A lysine on one helix of the target, an asparaginase, stands at the edge of a patch of leucine and isoleucine side chains, offering a binder both a charged tip and a greasy stem. The binder here is a nanobody, and residues are numbered sequentially along each chain, not by an antibody scheme. All structures and binding effects below are computed predictions, not measurements.

Target sequence: MVNITSQILTSPSNKFSPDLLRDGLPRVDIVYSHTGSDGAIVRACVAAGARGIVSAGFGPGLGTPAEIAAFGEAIEDSNGQVTVVQSSRLGAGVVVDSKQHQKLGIIAGNDLNPQKARILLALCLANSWTHDQIRKTFELA

Starting nanobody: QVQLQESGGGLVQAGGSLRLSCAASGSSIDLDATGWYRQAPGKQREFVAISFGGVTHFAGSVKGRFTISRDNAKNTVYLQMNSLEPEDTAVYYCNVIDDESEYWGQGTQVTVSA

In silico complex, binder last:
């Protein structure tokens, strides 16, 4: 069992959940990358039933080689039922241009921040869209 | 100061229709990721609908009766509510996510009489 301190749920001061995704949408988790990430959080999200994962990285990549492998495993082991979108917290843009990412089936989140990417992915999954439909939706967003 | 304002609420008879609007005052808040919630007296706020990037999702209780649309020129999001029932009576709120900020409107009352 891995340490999940980076996903601490806190009770906000207001009584309403601000998370638009909680009420009946497919589960999509955000994984924030850091130096030394080993993919354990990715595997935990899949084990918890995530239908989608947003990679919230710093810079142009998805994270460490171990994290990238974990994203690939999540996609392959689910026969494509888990969808992974790359995003970044560094401003509005994301630079994603890797044949490895395309071969693994990782969708570029382009200029969407992690929260917007999470919302869009959950909506796509709720509509039971194919991987190609989801990818095109992110290209147009 | 950016504020969201809902409008278009009111009293309507069962079977009737209303169109709610959600608009931002002040600076350029992006309404593309907009949700609608409602709260009846004494109950928790519940999800109604969400739209982002031209993709929508609705709570099961309103699916087929409610639709979302956007007027980009006016930077306004609409919730069209048809075939209203007394159980739809509530204060309706719009909610917008822009970057990592979340904004809520003040609410507009919808009352559906039998």
């Amino acid at each position: 069992m891995v340490n999940i301190t980076s996903q601490i749920l806190t009770s906000p001061s207001n009584k309403f959940s601000p998370d638009l995704l909680r009420d009946g949408l497919p589960r999509v988790d955000i994984v924030y990358s850091h130096t030394g990430s080993d993919g354990a959080i990715v595997r935990a999200c899949v084990a918890a039933g995530a239908r989608g994962i947003v990679s919230a990285g710093f810079g142009p990549g998805l994270g460490t080689p171990a994290e990238i492998a974990a994203f690939g495993e999540a996609i392959e082991d689910s026969n494509g039922q888990v969808t992974v979108v790359q995003s970044s917290r560094l401003g509005a843009g994301v630079v994603v241009d890797s044949k490895q990412h395309q071969k693994l089936g990782i969708i570029a989140g382009n200029d969407l921040n992690p929260q917007k990417a999470r919302i869009l992915l959950a909506l796509c999954l709720a509509n039971s869209w194919t991987h190609d439909q989801i990818r095109k939706t992110f290209e147009l967003a | 100061q950016v504020q969201l304002q809902e409008s278009g609420g009111g009293l309507v008879q069962a079977g009737g229709s209303l169109r709610l609007s959600c608009a931002a005052s002040g600076s350029s808040i992006d309404l593309d990721a907009t949700g609608w919630y409602r709260q009846a007296p004494g109950k928790q706020r519940e999800f109604v609908a969400i739209s982002f990037g031209g993709v929508t999702h609705f709570a099961g209780s309103v699916k087929g009766r409610f639709t979302i649309s956007r007027d980009n020129a006016k930077n306004t999001v609409y919730l069209q509510m048809n075939s209203l029932e007394p159980e739809d009576t509530a204060v309706y709120y719009c909610n917008v996510i822009d970057d990592e900020s979340e904004y809520w409107g003040q609410g507009t009352q919808v009352t559906v009489s039998a």

The lysine is target Lys116, which initially forms a salt bridge with Asp30 in the binder's CDR1. In CDR2, Phe52 rests against target Lys116, Ile119 and Leu120, Val55 against target Leu120, Leu123 and Trp129, and His57 against target Leu25 and Ala126. Binder Tyr37, Ile50, Asn95 and Ile97 gather around target Leu20. This design is the first incumbent, the best so far, on which changes are made.

Trial 1 is Phe52→Tyr/His57→Leu/Asp99→Glu/Glu102→Arg. Against the incumbent, the variant loses on predicted affinity. The changes touch the CDR2 packing and the contact of binder Glu102 with target Pro18, but no reliable bound structure emerges to show which matters.

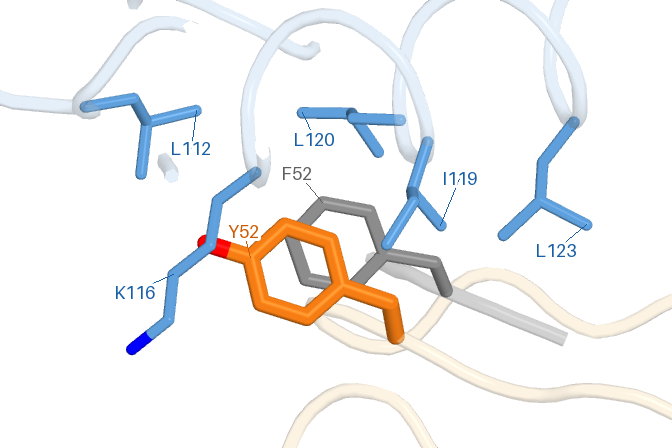
Phe52→Tyr near target Lys116, Ile119 and Leu120, with the old side chain gray, the new one orange and target residues blue. Only one of the repeated predictions is pictured each time, with dashes for its possible hydrogen bonds; some don't hold up in repeat predictions, and the text doesn't count them.

Trial 2 is Gly53→Leu. Its modelled binding surpasses that of the incumbent. The CDR2 glycine has no lasting contact, whereas leucine reaches target Ala141, probably extending the nonpolar interface beside binder Phe52. The change is carried forward.

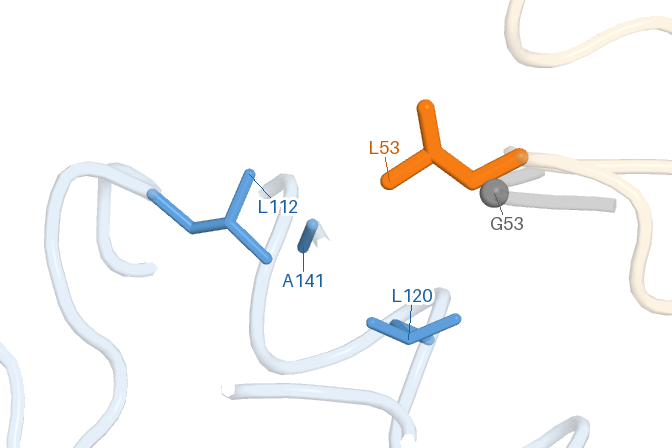
Gly53→Leu with target Leu112, Leu120 and Ala141.

Trial 3 is Phe52→Val. If it goes ahead, the incumbent is expected to be the better binder. Valine keeps target Ile119 and Leu120 and adds Leu123, but no longer lies against Lys116. The nanobody shifts: its Asp32 gains a salt bridge to target Lys116, while its Thr56 loses a backbone hydrogen bond to target Asn127 and its His57 leaves target Ala126. The ring may help seat the whole loop.

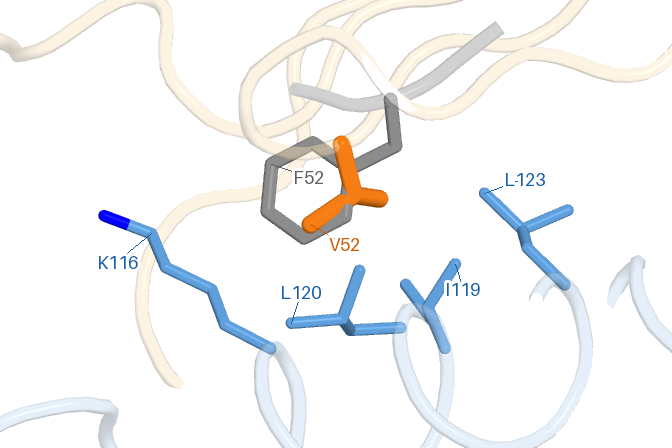
Phe52→Val with target Lys116, Ile119, Leu120 and Leu123.

Trial 4 is Phe52→Tyr alone, and the computed strength of binding shrinks. Tyrosine meets the same target residues as phenylalanine, so the contacts do not explain the loss. One possibility is that a hydroxyl is costly to bury on this largely nonpolar surface.

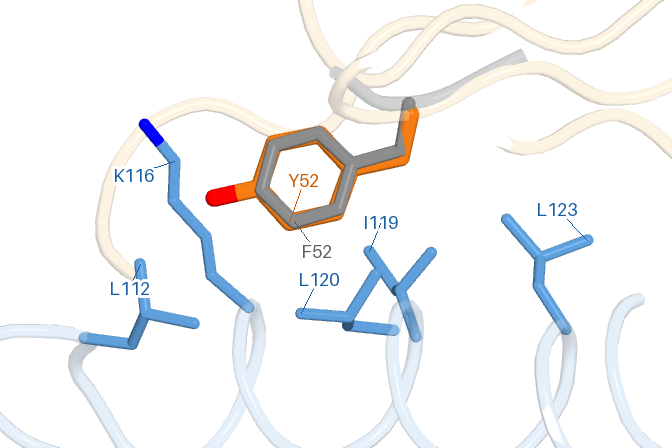
Phe52→Tyr near target Lys116, Ile119 and Leu120, with the old binder laid onto the new pose.

Trial 5, Val55→Trp, appears to impair predicted binding severely. Valine fits against target Leu120, Leu123 and Trp129, while the variant cannot be placed with confidence. The indole is probably too bulky for that space, although it too is hydrophobic.

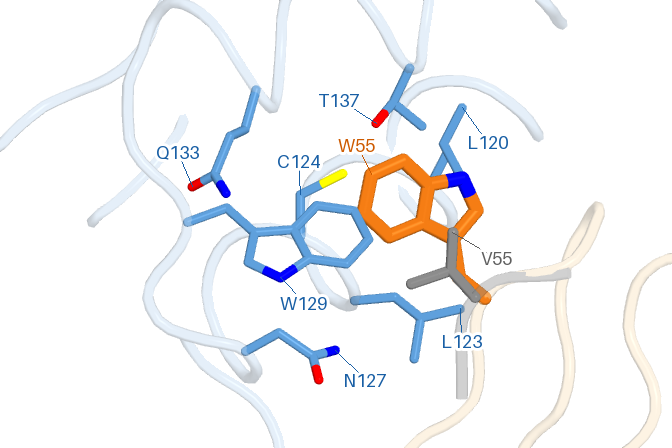
Val55→Trp laid onto the earlier design's pose, near target Leu120, Leu123 and Trp129.

Trial 6 is Gly35→Tyr/Ser51→Leu/Asp99→Leu/Glu102→Gln. Against the incumbent, it loses heavily on modelled affinity. In the incumbent's CDR3, Asp99 hydrogen-bonds to target Asn113 and pairs with the charge of Lys116; leucine can only lean on that lysine. Binder Tyr35 finds target Leu21, but the new residues at 51 and 102 hold nothing steadily. The nanobody also moves, taking its Leu53 off target Ala141 and its Ile97 off target Ile119. Losing the polar bonds is a plausible cost, though it is not isolated.

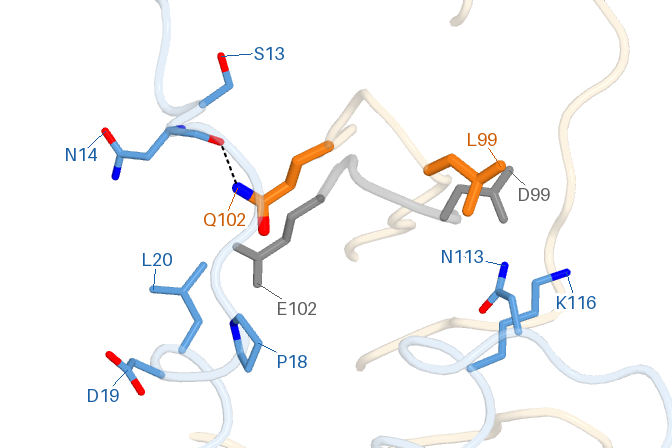
Asp99→Leu/Glu102→Gln with target Pro18, Asp19, Asn113 and Lys116.

Trial 7 is Asp30→Tyr/His57→Met/Ile97→Val/Asp99→Trp. Predicted binding trails far behind the incumbent's. The variant removes acidic groups near target Lys116, shortens a side chain touching target Ile119 and replaces the histidine on target Leu25 and Ala126. With no dependable pose, these possible costs cannot be separated.

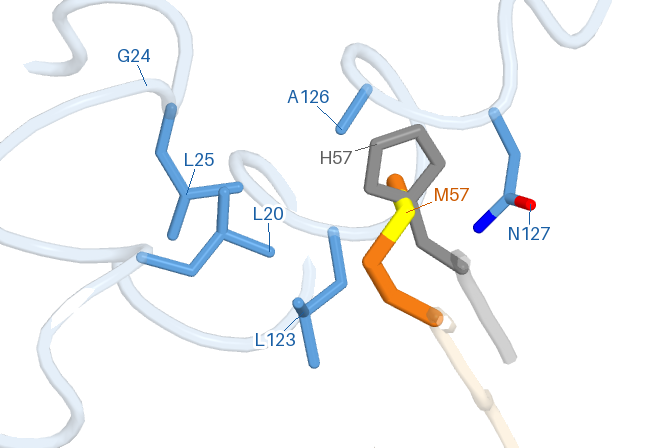
His57→Met with target Leu25, Ala126 and Asn127.

Trial 8 is Gly35→Asn/Phe52→Arg/Asn95→Trp/Glu100→Arg. If it goes ahead, the incumbent is predicted to be much the better binder. Of the replaced residues, only Phe52 has substantial target contacts. Arginine there would bring positive charge toward target Lys116 and its nonpolar neighbours, a likely mismatch, but the variant's placement is uncertain and the other changes may contribute.

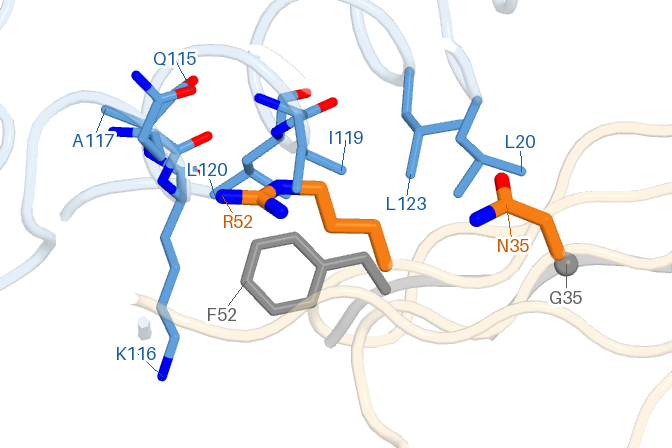
Phe52→Arg/Gly35→Asn laid onto the earlier design's pose, near target Leu20, Lys116, Ile119 and Leu120.

Trial 9 is Glu100→Asp, and the modelled strength of binding persists at about the same level. The CDR3 side chain trades a glancing contact with target Phe16 for one with Gln115, which suggests a peripheral position. The incumbent keeps Glu100.

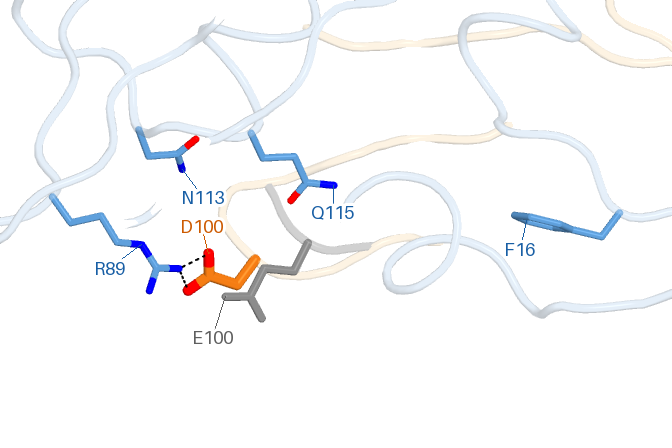
Glu100→Asp with target Phe16, Arg89, Asn113 and Gln115.

Trial 10, Ser51→Tyr/Leu53→Tyr/Asp99→Arg/Glu102→Gln, appears to weaken computed binding greatly. No trustworthy complex results. Reversing the charge of binder Asp99 could turn attraction to target Lys116 into repulsion, and the tyrosines could crowd CDR2, but neither effect is tested alone.

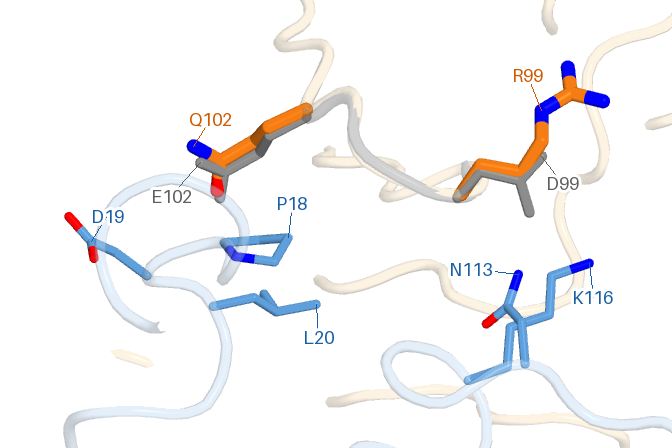
Glu102→Gln/Asp99→Arg laid onto the earlier design's pose, near target Pro18, Asp19, Asn113 and Lys116.

Trial 11 is Gly35→Glu. Against the incumbent, the variant wins on predicted affinity. Where glycine has no stable partner, glutamate forms a salt bridge with target Arg22. More of CDR1 engages too: Leu31 makes a backbone hydrogen bond and Asp32 a salt bridge to target Lys116, and Ala33 settles on target Ile119. The gain may come from this wider engagement as well as the new charge pair. Glu35 joins Leu53 in the incumbent.

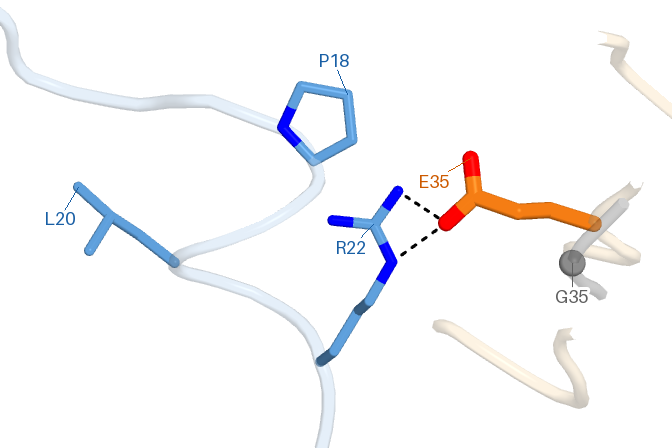
Gly35→Glu with target Pro18, Leu20 and Arg22.

Trial 12 is Phe52→Leu. Its computed binding trails that of the incumbent. Leucine still touches target Lys116, Ile119 and Leu120, and binder Asp30 gains a salt bridge to the lysine. However, binder Leu31 loses its hydrogen bond, binder Ala33 leaves target Ile119, and binder Leu53 parts from target Leu120, which it touches in the incumbent. The flat ring seems to support its neighbours better than a branched chain does.

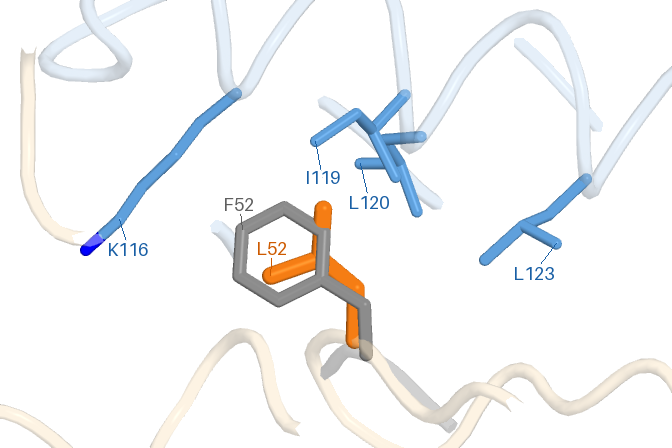
Phe52→Leu with target Lys116, Ile119, Leu120 and Leu123.

Trial 13 is Glu35→Gly/Phe52→Leu/Thr56→Ser/His57→Ala. If it goes ahead, the incumbent is expected to remain the stronger binder. The bridge to target Arg22 disappears. Alanine gives up the histidine's hydrogen bond to the backbone of target Asp23 and its close fit against Gly24, Leu25 and Ala126. Serine keeps the backbone bond to target Asn127, but the nanobody shifts and sheds the same neighbouring contacts as in trial 12. Several losses probably share the blame.

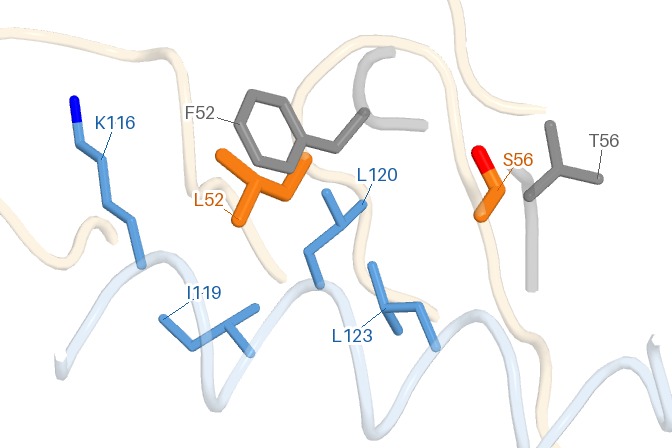
Phe52→Leu/Thr56→Ser with target Lys116, Ile119, Leu120 and Leu123.

Trial 14 is Asp32→Tyr/Leu53→Lys/Thr56→Ser/Ala59→Val, and the predicted strength of binding grows. In a shifted pose, binder Lys53 lies against target Ala141, where leucine had been touching Leu112 and Leu120. Binder Ser56 retains the bond to target Asn127. Binder Tyr32 and Val59 have no persistent contacts, so position 32 loses its salt bridge to target Lys116. These contacts do not explain the gain, and no single change can be credited. All four are carried forward.

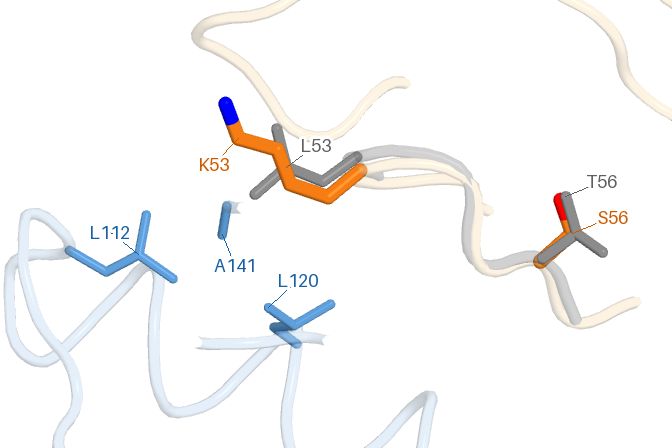
Leu53→Lys/Thr56→Ser with target Leu112, Leu120 and Ala141.

Trial 15, Ser101→Tyr, appears to have little or no effect on modelled binding. The CDR3 serine has no regular partner, and tyrosine only grazes target Thr10. The pose moves and binder Ile97 picks up target Pro18, without evident benefit. The incumbent stands.

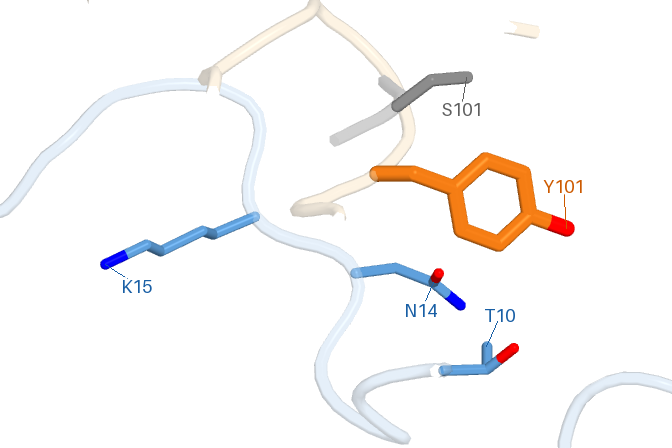
Ser101→Tyr with target Thr10, Asn14 and Lys15.

Trial 16 is Ser101→Gly. Against the incumbent, it roughly ties on predicted affinity. Glycine merely brushes target Leu9. Since enlarging and removing the side chain give similar outcomes, this position probably contributes little, and serine stays.

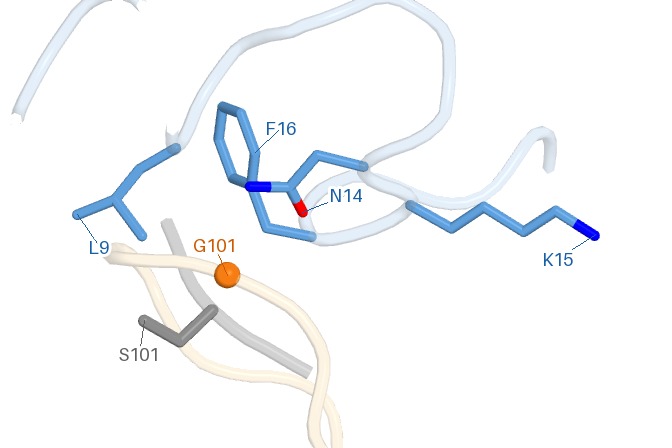
Ser101→Gly with target Leu9, Asn14, Lys15 and Phe16.

The best design overall is that of trial 14, which differs from the start by Asp32→Tyr/Gly35→Glu/Gly53→Lys/Thr56→Ser/Ala59→Val. It is predicted to bind far better than the starting nanobody, through a confidently modelled interface.

Final nanobody: QVQLQESGGGLVQAGGSLRLSCAASGSSIDLYATEWYRQAPGKQREFVAISFKGVSHFVGSVKGRFTISRDNAKNTVYLQMNSLEPEDTAVYYCNVIDDESEYWGQGTQVTVSA

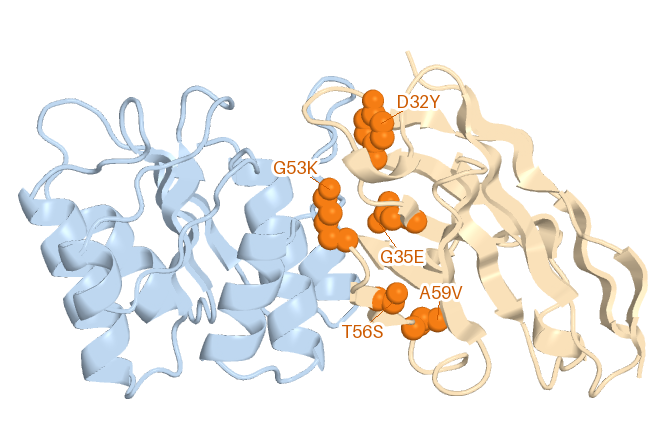
The whole final complex, with the target pale blue, the binder pale orange and side chains that differ from the start as orange spheres.

The predictions favor a binder whose CDR2 fits closely over target Lys116, Ile119, Leu120 and Leu123. Binder position 52 prefers phenylalanine to valine, leucine or tyrosine, and position 55 strongly prefers compact valine to tryptophan. Position 53 does well with a side chain long enough to reach target Ala141: leucine helps by itself, while lysine succeeds as part of a group. Serine and threonine at 56 both preserve the backbone bond to target Asn127, and binder His57 combines packing with a hydrogen bond to the target backbone.

Around that core, the predictions favor glutamate over glycine at binder position 35, with a caution: it first pairs with target Arg22, but in the final model sits near the like charge of target Asp23. Binder Leu31 and Ala33 hold CDR1 against the target helix, and binder Asp99 hydrogen-bonds to target Asn113. Replacing binder His57 or Asp99 looks risky, since every such variant fares worse, though always with other changes present. Binder positions 100 and 101 tolerate the single changes tried but offer no predicted gain.